A nanobody against Schizosaccharomyces pombe Cgi121

The starting design is a 122-residue nanobody that sits on Cgi121, a subunit of the EKC/KEOPS complex, mainly through CDR3. All structures and outcomes here are predictions, with no measurements behind them.

Target: MILPLFPETQVHVFVYENVSNCAAIHEQLISQNPIYDYAFLDAATILYKKQVYSAIIRALEDRRDEQMKTKTIHSEVILSLSPKTEISSAFRQFSMTKKSKNIVVVKIDSKLTEEEEFERLDKLVEGNRVEFSDEELQKLIDFKVLKKNYKLDPSTLENPLASILSSIALRGYS

Starting nanobody: QVQLVESGGGLVQAGGSLRLSCAASGRTFSDYTMAWFRRAPGKEREFVAAITWSGDSTFYTDSVKGRFTISRDHAKNTVSLQMNSLRPEDTAVYYCAAESYEWGTPSEYDYWGQGTRVTVSA

Modelled complex:
């Protein structure tokens, strides 16, 4: 997929459920294996497609404007999901961990079609690909985690999308 | 920010053992994954082992599994690498490294020690 504001940047987003090898993926990340150069998110933290796209857009804007706080665009996406600027907190809240069961995987600056990128990723992830859709994401979300990550109260939970997107867009301006 | 100081390198016969130590200092340790890397003469630096801050996960490159053990002492803010059954191919400068982004993307080790030399003679 190409975002209108970033016409030369190809982005792919994949969703996997019932992933059995998050610990093995984590090992490859720790050892800096370049084949694993993606952003691996815990699907329990993601309710909407727009949540992911807003974080991607924010990360790409910060790269364009030379305002990135992390060293790679993929790590910047993880930071951009957070309403706060603390890098370690964002990773603790949104990253895949060895205990994650469902994941969202983001590739930015892909030189491959979606199907070609999927073929590579599917060799790395032991789980079932599902559609990147609000319907599928809603099945995988943990609302307790979502509420904590974005400090949602009962009134906000009626329309959490607007509150979440505002948190991503306004990070660092409050 | 983290400062890292390695110690414990030296000369050892093949089949012998060494224990490397890395003292870490700085204000925030709770988010840091600690790792050991090594650089053999004429080769690129390679990953050896890592341990998460909690100590609940350890990782090893295949060539050292079963011979090397990484461990962490939270009270002393140190990370150690026990190296047993050493081989001539383990000869390298060993570096301690730390990073705060331990999940979700390939690690970006921001902090490095000066290195300690290990020589394993045949």
């Amino acid at each position: 997929m190409i975002l209108p504001l970033f016409p030369e940047t190809q982005v792919h987003v994949f969703v996997y459920e019932n992933v059995s090898n998050c610990a093995a993926i984590h090992e490859q990340l720790i050892s800096q294996n370049p084949i694993y150069d993606y952003a691996f998110l815990d699907a329990a933290t993601i309710l909407y497609k727009k949540q992911v796209y807003s974080a991607i857009i924010r990360a790409l804007e910060d790269r364009r404007d030379e305002q990135m706080k992390t060293k790679t665009i993929h790590s910047e996406v993880i930071l951009s999901l957070s309403p706060k600027t603390e890098i370690s907190s964002a990773f603790r809240q949104f990253s895949m961990t060895k205990k994650s069961k469902n994941i969202v995987v983001v590739k930015i600056d892909s030189k491959l079609t979606e199907e070609e990128e999927f073929e590579r990723l599917d060799k790395l992830v032991e789980g079932n690909r599902v559609e990147f859709s609000d319907e599928e994401l809603q099945k995988l979300i943990d609302f307790k985690v979502l509420k904590k990550n974005y400090k949602l109260d009962p009134s906000t939970l009626e329309n959490p999308l607007a509150s979440i997107l505002s948190s991503i867009a306004l990070r660092g301006y409050s | 920010q983290v400062q890292l100081v390695e110690s414990g390198g030296g000369l050892v016969q093949a089949g012998g053992s060494l224990r490397l130590s890395c003292a870490a200092s700085g204000r925030t340790f709770s988010d840091y994954t600690m790792a050991w890397f090594r650089r053999a003469p004429g080769k690129e630096r390679e990953f050896v082992a890592a341990i998460t801050w909690s100590g609940d996960s350890t990782f090893y490159t295949d060539s050292v599994k079963g011979r090397f053990t990484i461990s962490r002492d939270h009270a002393k803010n140190t990370v150690s690498l026990q190296m047993n059954s050493l081989r001539p191919e383990d000869t390298a400068v060993y570096y301690c490294a730390a990073e705060s982004y331990e999940w979700g993307t390939p690690s970006e080790y921001d902090y490095w020690g000066q290195g300690t030399r290990v020589t394993v003679s045949a």

Numbering runs sequentially along each chain, not by an antibody scheme. CDR3 makes backbone hydrogen bonds from Gly104 to target Phe40 and from Ser107 to target Leu29, while its Tyr101 leans on target Ile87 and Phe91. Binder Thr33, Phe47 and Phe59 surround target Ile30, and salt bridges reach target Glu27, Lys71, Arg92 and Lys98. Each mutant is built on the template, the best design so far.

1. Glutamate 102 goes to aspartate and tryptophan 103 to tyrosine. The glutamate grazes target His26 and Ile30; the tryptophan lies against target His26 and Thr97. Under these mutations, predicted affinity hardly moves, and the template stays. Tyr103 keeps both contacts and adds target Met96, so a smaller ring seems sufficient.

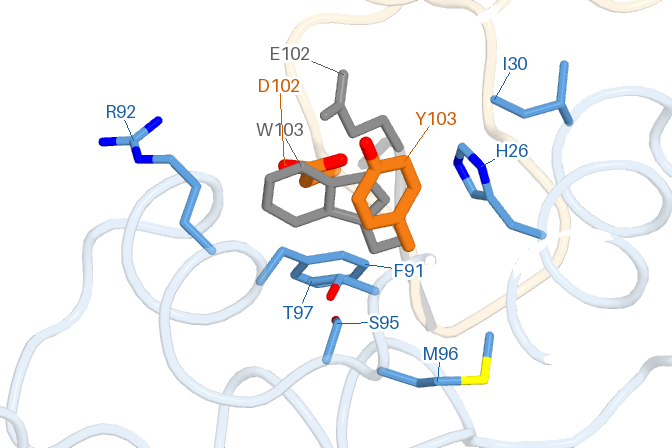
Tryptophan 103 to tyrosine and glutamate 102 to aspartate near target His26 and Met96, with old side chains gray, new ones orange and target residues blue. These views use one predicted model apiece and draw its polar contacts as dashes; the description keeps to bonds found in a majority of the models.

2. Aspartate 56 goes to glycine, glutamate 102 to aspartate and tryptophan 103 to phenylalanine. Binder Asp56 forms a salt bridge with target Lys98. In this binder, the combination reduces predicted binding. No reliable pose emerges; losing the charge pair may contribute.

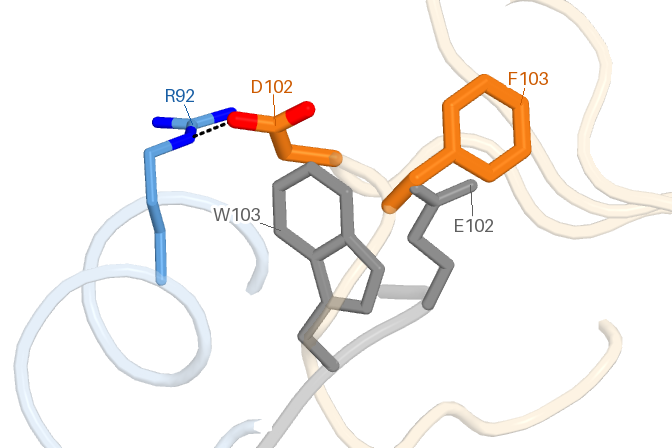
Tryptophan 103 to phenylalanine and glutamate 102 to aspartate near target Arg92, with the old binder overlaid on the new pose.

3. Threonine 33, which touches target Ile30, goes to leucine, again with glutamate 102 to aspartate and tryptophan 103 to phenylalanine. Modeled together, they appear to impair binding. The placement is uncertain, so crowding by leucine is only a guess.

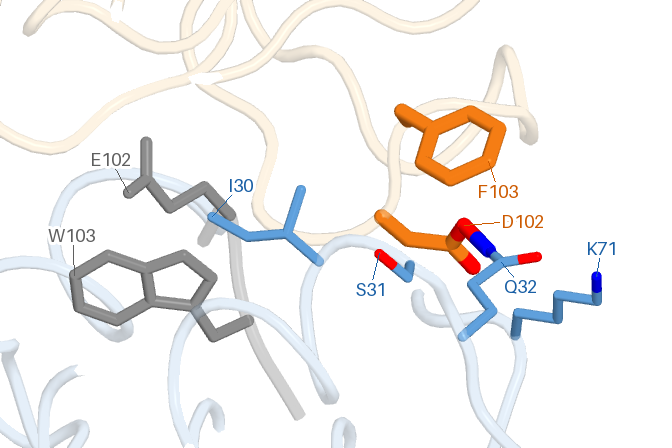
Tryptophan 103 to phenylalanine and glutamate 102 to aspartate near target Ile30 and Lys71, with the old binder overlaid.

4. The same mutations at 102 and 103 accompany serine 107 to leucine. The serine hydrogen-bonds to target Leu29 and Gln32 and touches Ile30. Against the target, this form is predicted to perform worse than the template. It finds no convincing pose. Leucine may be too bulky, though the shared pair could also underlie these three losses.

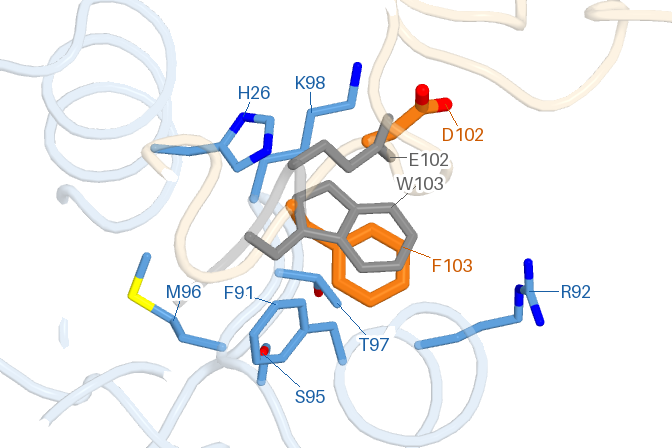
Tryptophan 103 to phenylalanine and glutamate 102 to aspartate among target His26, Phe91 and Ser95.

5. Tryptophan 103 goes to methionine and serine 107 to valine, removing the ring beside target His26 and the hydroxyl bonded to target Leu29. Under these mutations, computed affinity moves upward, making this the template. The pose shifts: Val107 rests on target Leu29 and Ile30, Met103 only brushes target Phe91, and binder Gly104 and Thr105 gain backbone hydrogen bonds to target His26 and Ser95. Valine plausibly suits its aliphatic neighbors, but neither mutation is tested alone.

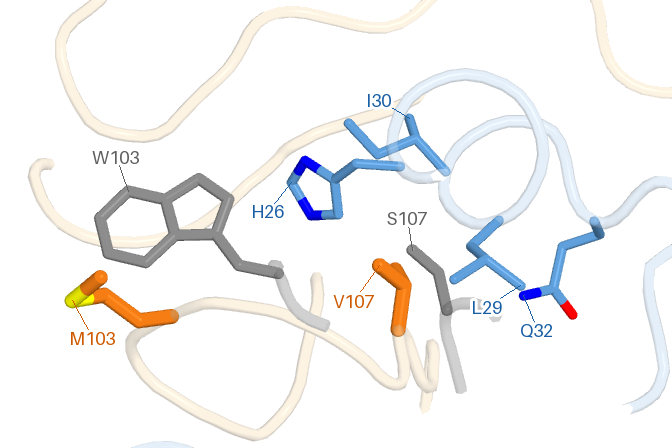
Tryptophan 103 to methionine and serine 107 to valine near target Leu29 and Ile30, with the old binder overlaid.

6. Methionine 103 goes to histidine, glycine 104 to tyrosine and aspartate 110 to tryptophan. The old residues respectively graze target Phe91, hydrogen-bond to His26 and pair with Lys71. This set sharply reduces predicted binding. There is no dependable pose, but added bulk at the glycine and a lost salt bridge are plausible costs.

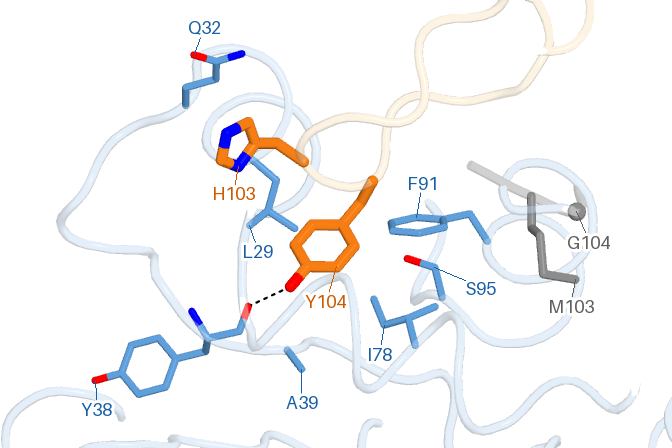
Glycine 104 to tyrosine and methionine 103 to histidine near target Leu29, Ile78 and Phe91, with the old binder overlaid.

7. Glutamate 102 goes to aspartate, methionine 103 to phenylalanine and valine 107 to glycine. The first two skim the target helix bearing Phe91, while the valine covers target Leu29 and Ile30. As modeled, the trio appears to impair binding severely. The pose is unresolved; glycine may sacrifice packing and loosen the loop.

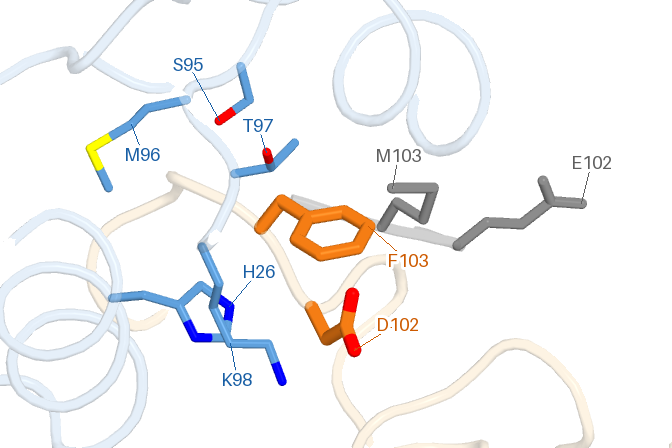
Methionine 103 to phenylalanine and glutamate 102 to aspartate near target His26 and Thr97, with the old binder overlaid.

8. Serine 57 goes to tyrosine, tyrosine 101 to phenylalanine, threonine 105 to serine and aspartate 110 to glutamate. On the target, the serine grazes Lys98, the tyrosine meets Ile87 and Phe91, the threonine contacts His26, Ser95 and Met96, and the aspartate pairs with Lys71. This form is expected to perform far worse than the template. Without a trustworthy pose, the cause cannot be assigned.

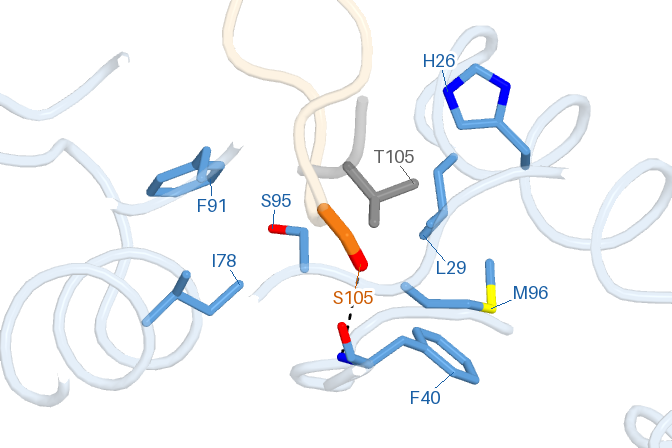
Threonine 105 to serine among target His26, Ser95 and Met96.

9. Glutamate 102 goes to aspartate, methionine 103 to phenylalanine, proline 106 to leucine and valine 107 back to serine. The proline sits against target Ser75, Ile78 and Phe91, the valine against Leu29 and Ile30. Under these mutations, predicted affinity rises, and all four carry forward. The pose shifts again. Leu106 lies among target Leu29, Gln32, Tyr36 and Asp37, Phe103 meets target His26, Met96 and Thr97, and Ser107 regains the backbone bond to target Leu29. The 102 and 103 pair is evidently tolerated here, perhaps because leucine helps seat the loop.

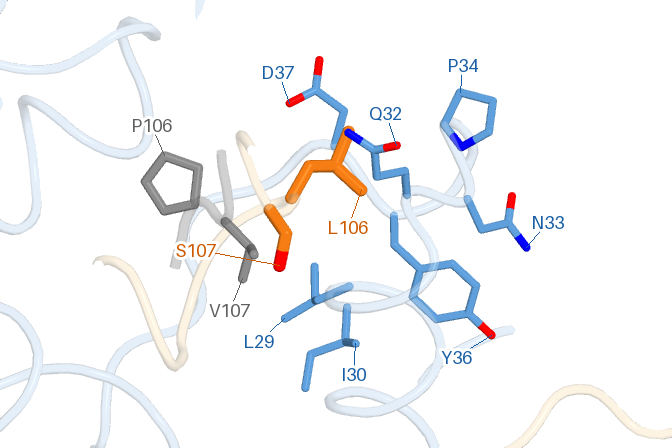
Proline 106 to leucine and valine 107 to serine near target Leu29, Gln32 and Tyr36, with the old binder overlaid.

10. Serine 54, which has no steady contact, goes to glutamate, and leucine 106, beside target Gln32 and Tyr36, goes to proline. In this binder, the pair reduces computed binding. Glu54 gains a salt bridge to target Lys98, but binder Ser57 stops packing there and Pro106 misses target Gln32. The new charge pair apparently fails to compensate.

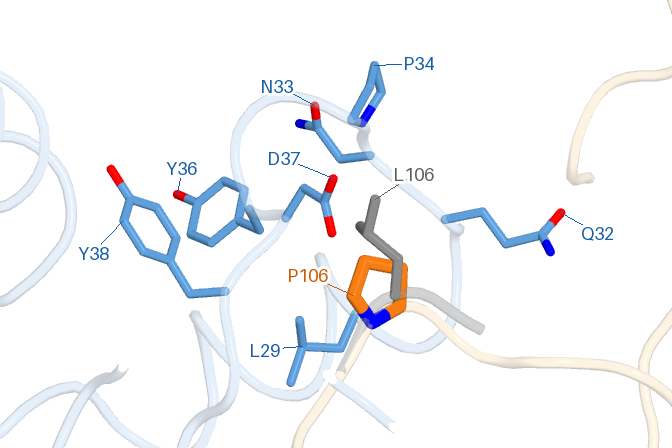
Leucine 106 to proline beside target Leu29, Gln32 and Tyr36.

11. Serine 100, which grazes target Ser88, goes to leucine, and leucine 106 again goes to proline. Modeled together, they appear to impair binding. Leu100 gains nothing, Pro106 again misses target Gln32, and the loop loses contact with target Thr97 and Ile78. Suspicion falls on the shared proline, though it is never isolated.

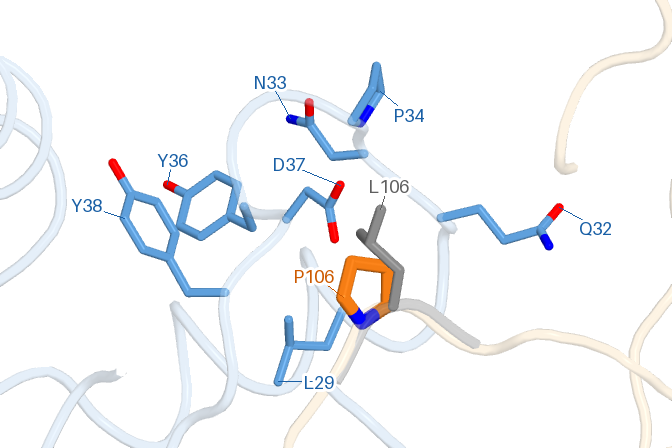
Leucine 106 to proline beside target Gln32, Tyr36 and Asp37.

12. Threonine 52, in slight contact with target His26, goes to valine, once more with leucine 106 to proline. This form is predicted to perform far worse than the template. It has no reliable pose, and the threonine's faint contact does not explain so large a drop.

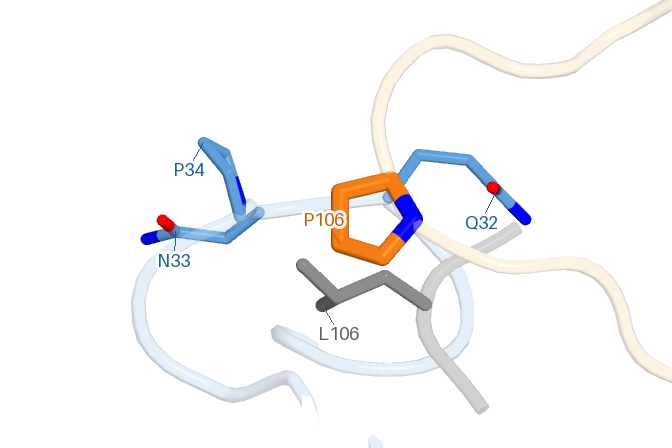
Leucine 106 to proline near target Gln32, Asn33 and Pro34, with the old binder overlaid.

13. Glutamate 99 goes to alanine, serine 100 to proline and serine 107 to threonine. The glutamate has no steady target partner, Ser100 skims target Ser88, and Ser107 engages target Leu29, Ile30 and Gln32. Under these mutations, predicted affinity moves sharply upward, giving a new template. Thr107 adds a side-chain hydrogen bond to the backbone of target Leu29. Binder Asp102 now meets target Ile30, and binder Glu108 bonds to the target backbone at Lys71 and Thr72. Ala99 and Pro100 add no contacts, so any contribution probably comes through loop shape or charge; the credit cannot be divided.

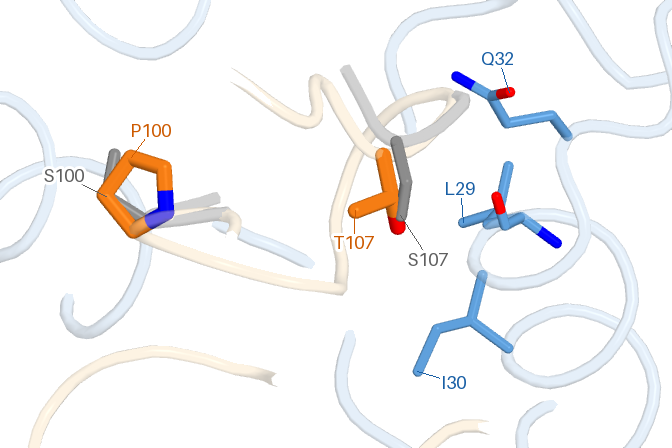
Serine 107 to threonine and serine 100 to proline, with target Leu29, Ile30 and Gln32.

14. Leucine 106 goes to proline and threonine 107 to valine; both old residues engage target Leu29 and Gln32. The pair does not appreciably alter predicted binding and is not kept. Pro106 now retains all of leucine's partners, while Val107 trades the hydroxyl bond for packing against target Ile30. Proline's cost therefore seems to depend on its surroundings.

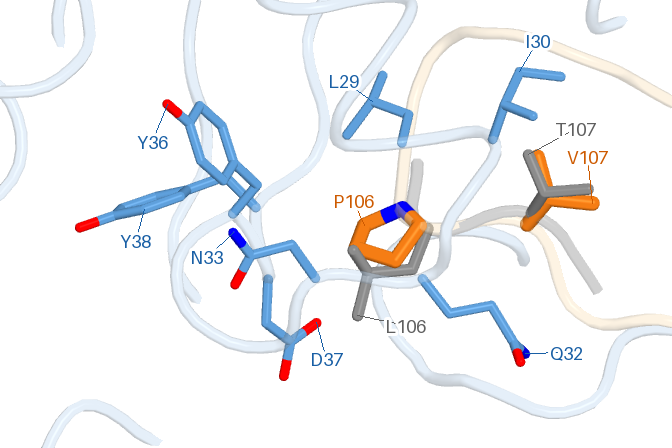
Leucine 106 to proline and threonine 107 to valine beside target Leu29, Ile30 and Tyr36.

15. Proline 100, which grazes target Ser88, goes to serine, and phenylalanine 103, against target His26, Phe91, Arg92 and Ser95, goes to tryptophan. As modeled, the pair appears to leave binding about the same, so the template stays. Trp103 reaches target Met96, Thr97 and Lys98 and hydrogen-bonds to target His26, while binder Asp102 loses a bond to that histidine. These exchanges may cancel, and Pro100 seems dispensable.

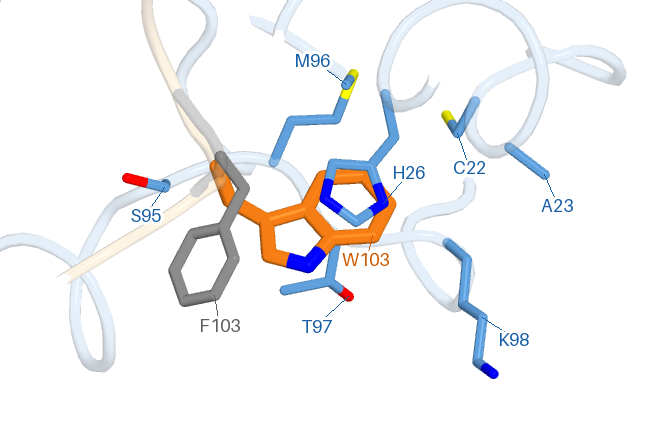
Phenylalanine 103 to tryptophan beside target His26, Met96 and Lys98.

The best design is mutant 13, predicted to bind far better than the start, with a confidently modeled interface. It carries Ala99, Pro100, Asp102, Phe103, Leu106 and Thr107, all in CDR3.

Final nanobody: QVQLVESGGGLVQAGGSLRLSCAASGRTFSDYTMAWFRRAPGKEREFVAAITWSGDSTFYTDSVKGRFTISRDHAKNTVSLQMNSLRPEDTAVYYCAAAPYDFGTLTEYDYWGQGTRVTVSA

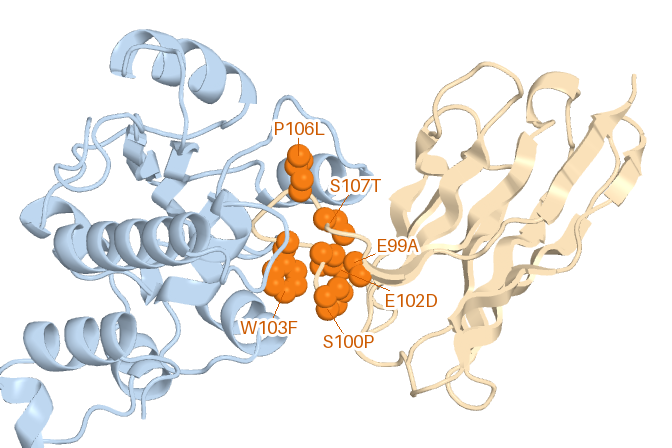
The final complex, with the target pale blue, the binder pale orange and side chains that differ from the start as orange spheres.

The predictions favor a CDR3 anchored by backbone bonds from Gly104 to target Phe40 and from position 107 to target Leu29. In this pose they favor an aromatic at binder 103 beside target His26, leucine at 106 against target Leu29 and Tyr36, and a compact side chain at 107: threonine, serine or valine. Alanine at binder 99 accompanies the largest gain. Around that core, the favored design keeps Tyr101 on target Ile87 and Phe91, Thr105 on target His74 and Ile78, Thr33 and Phe59 on target Ile30, and acidic residues at 108 and 110 beside target Lys71.

The predictions disfavor leucine or glycine at binder 107, bulky rings at 104 and 110, and the CDR2 mutations tried, while proline at 106 works only in some settings. Every mutation came with others, so each of these preferences remains an inference.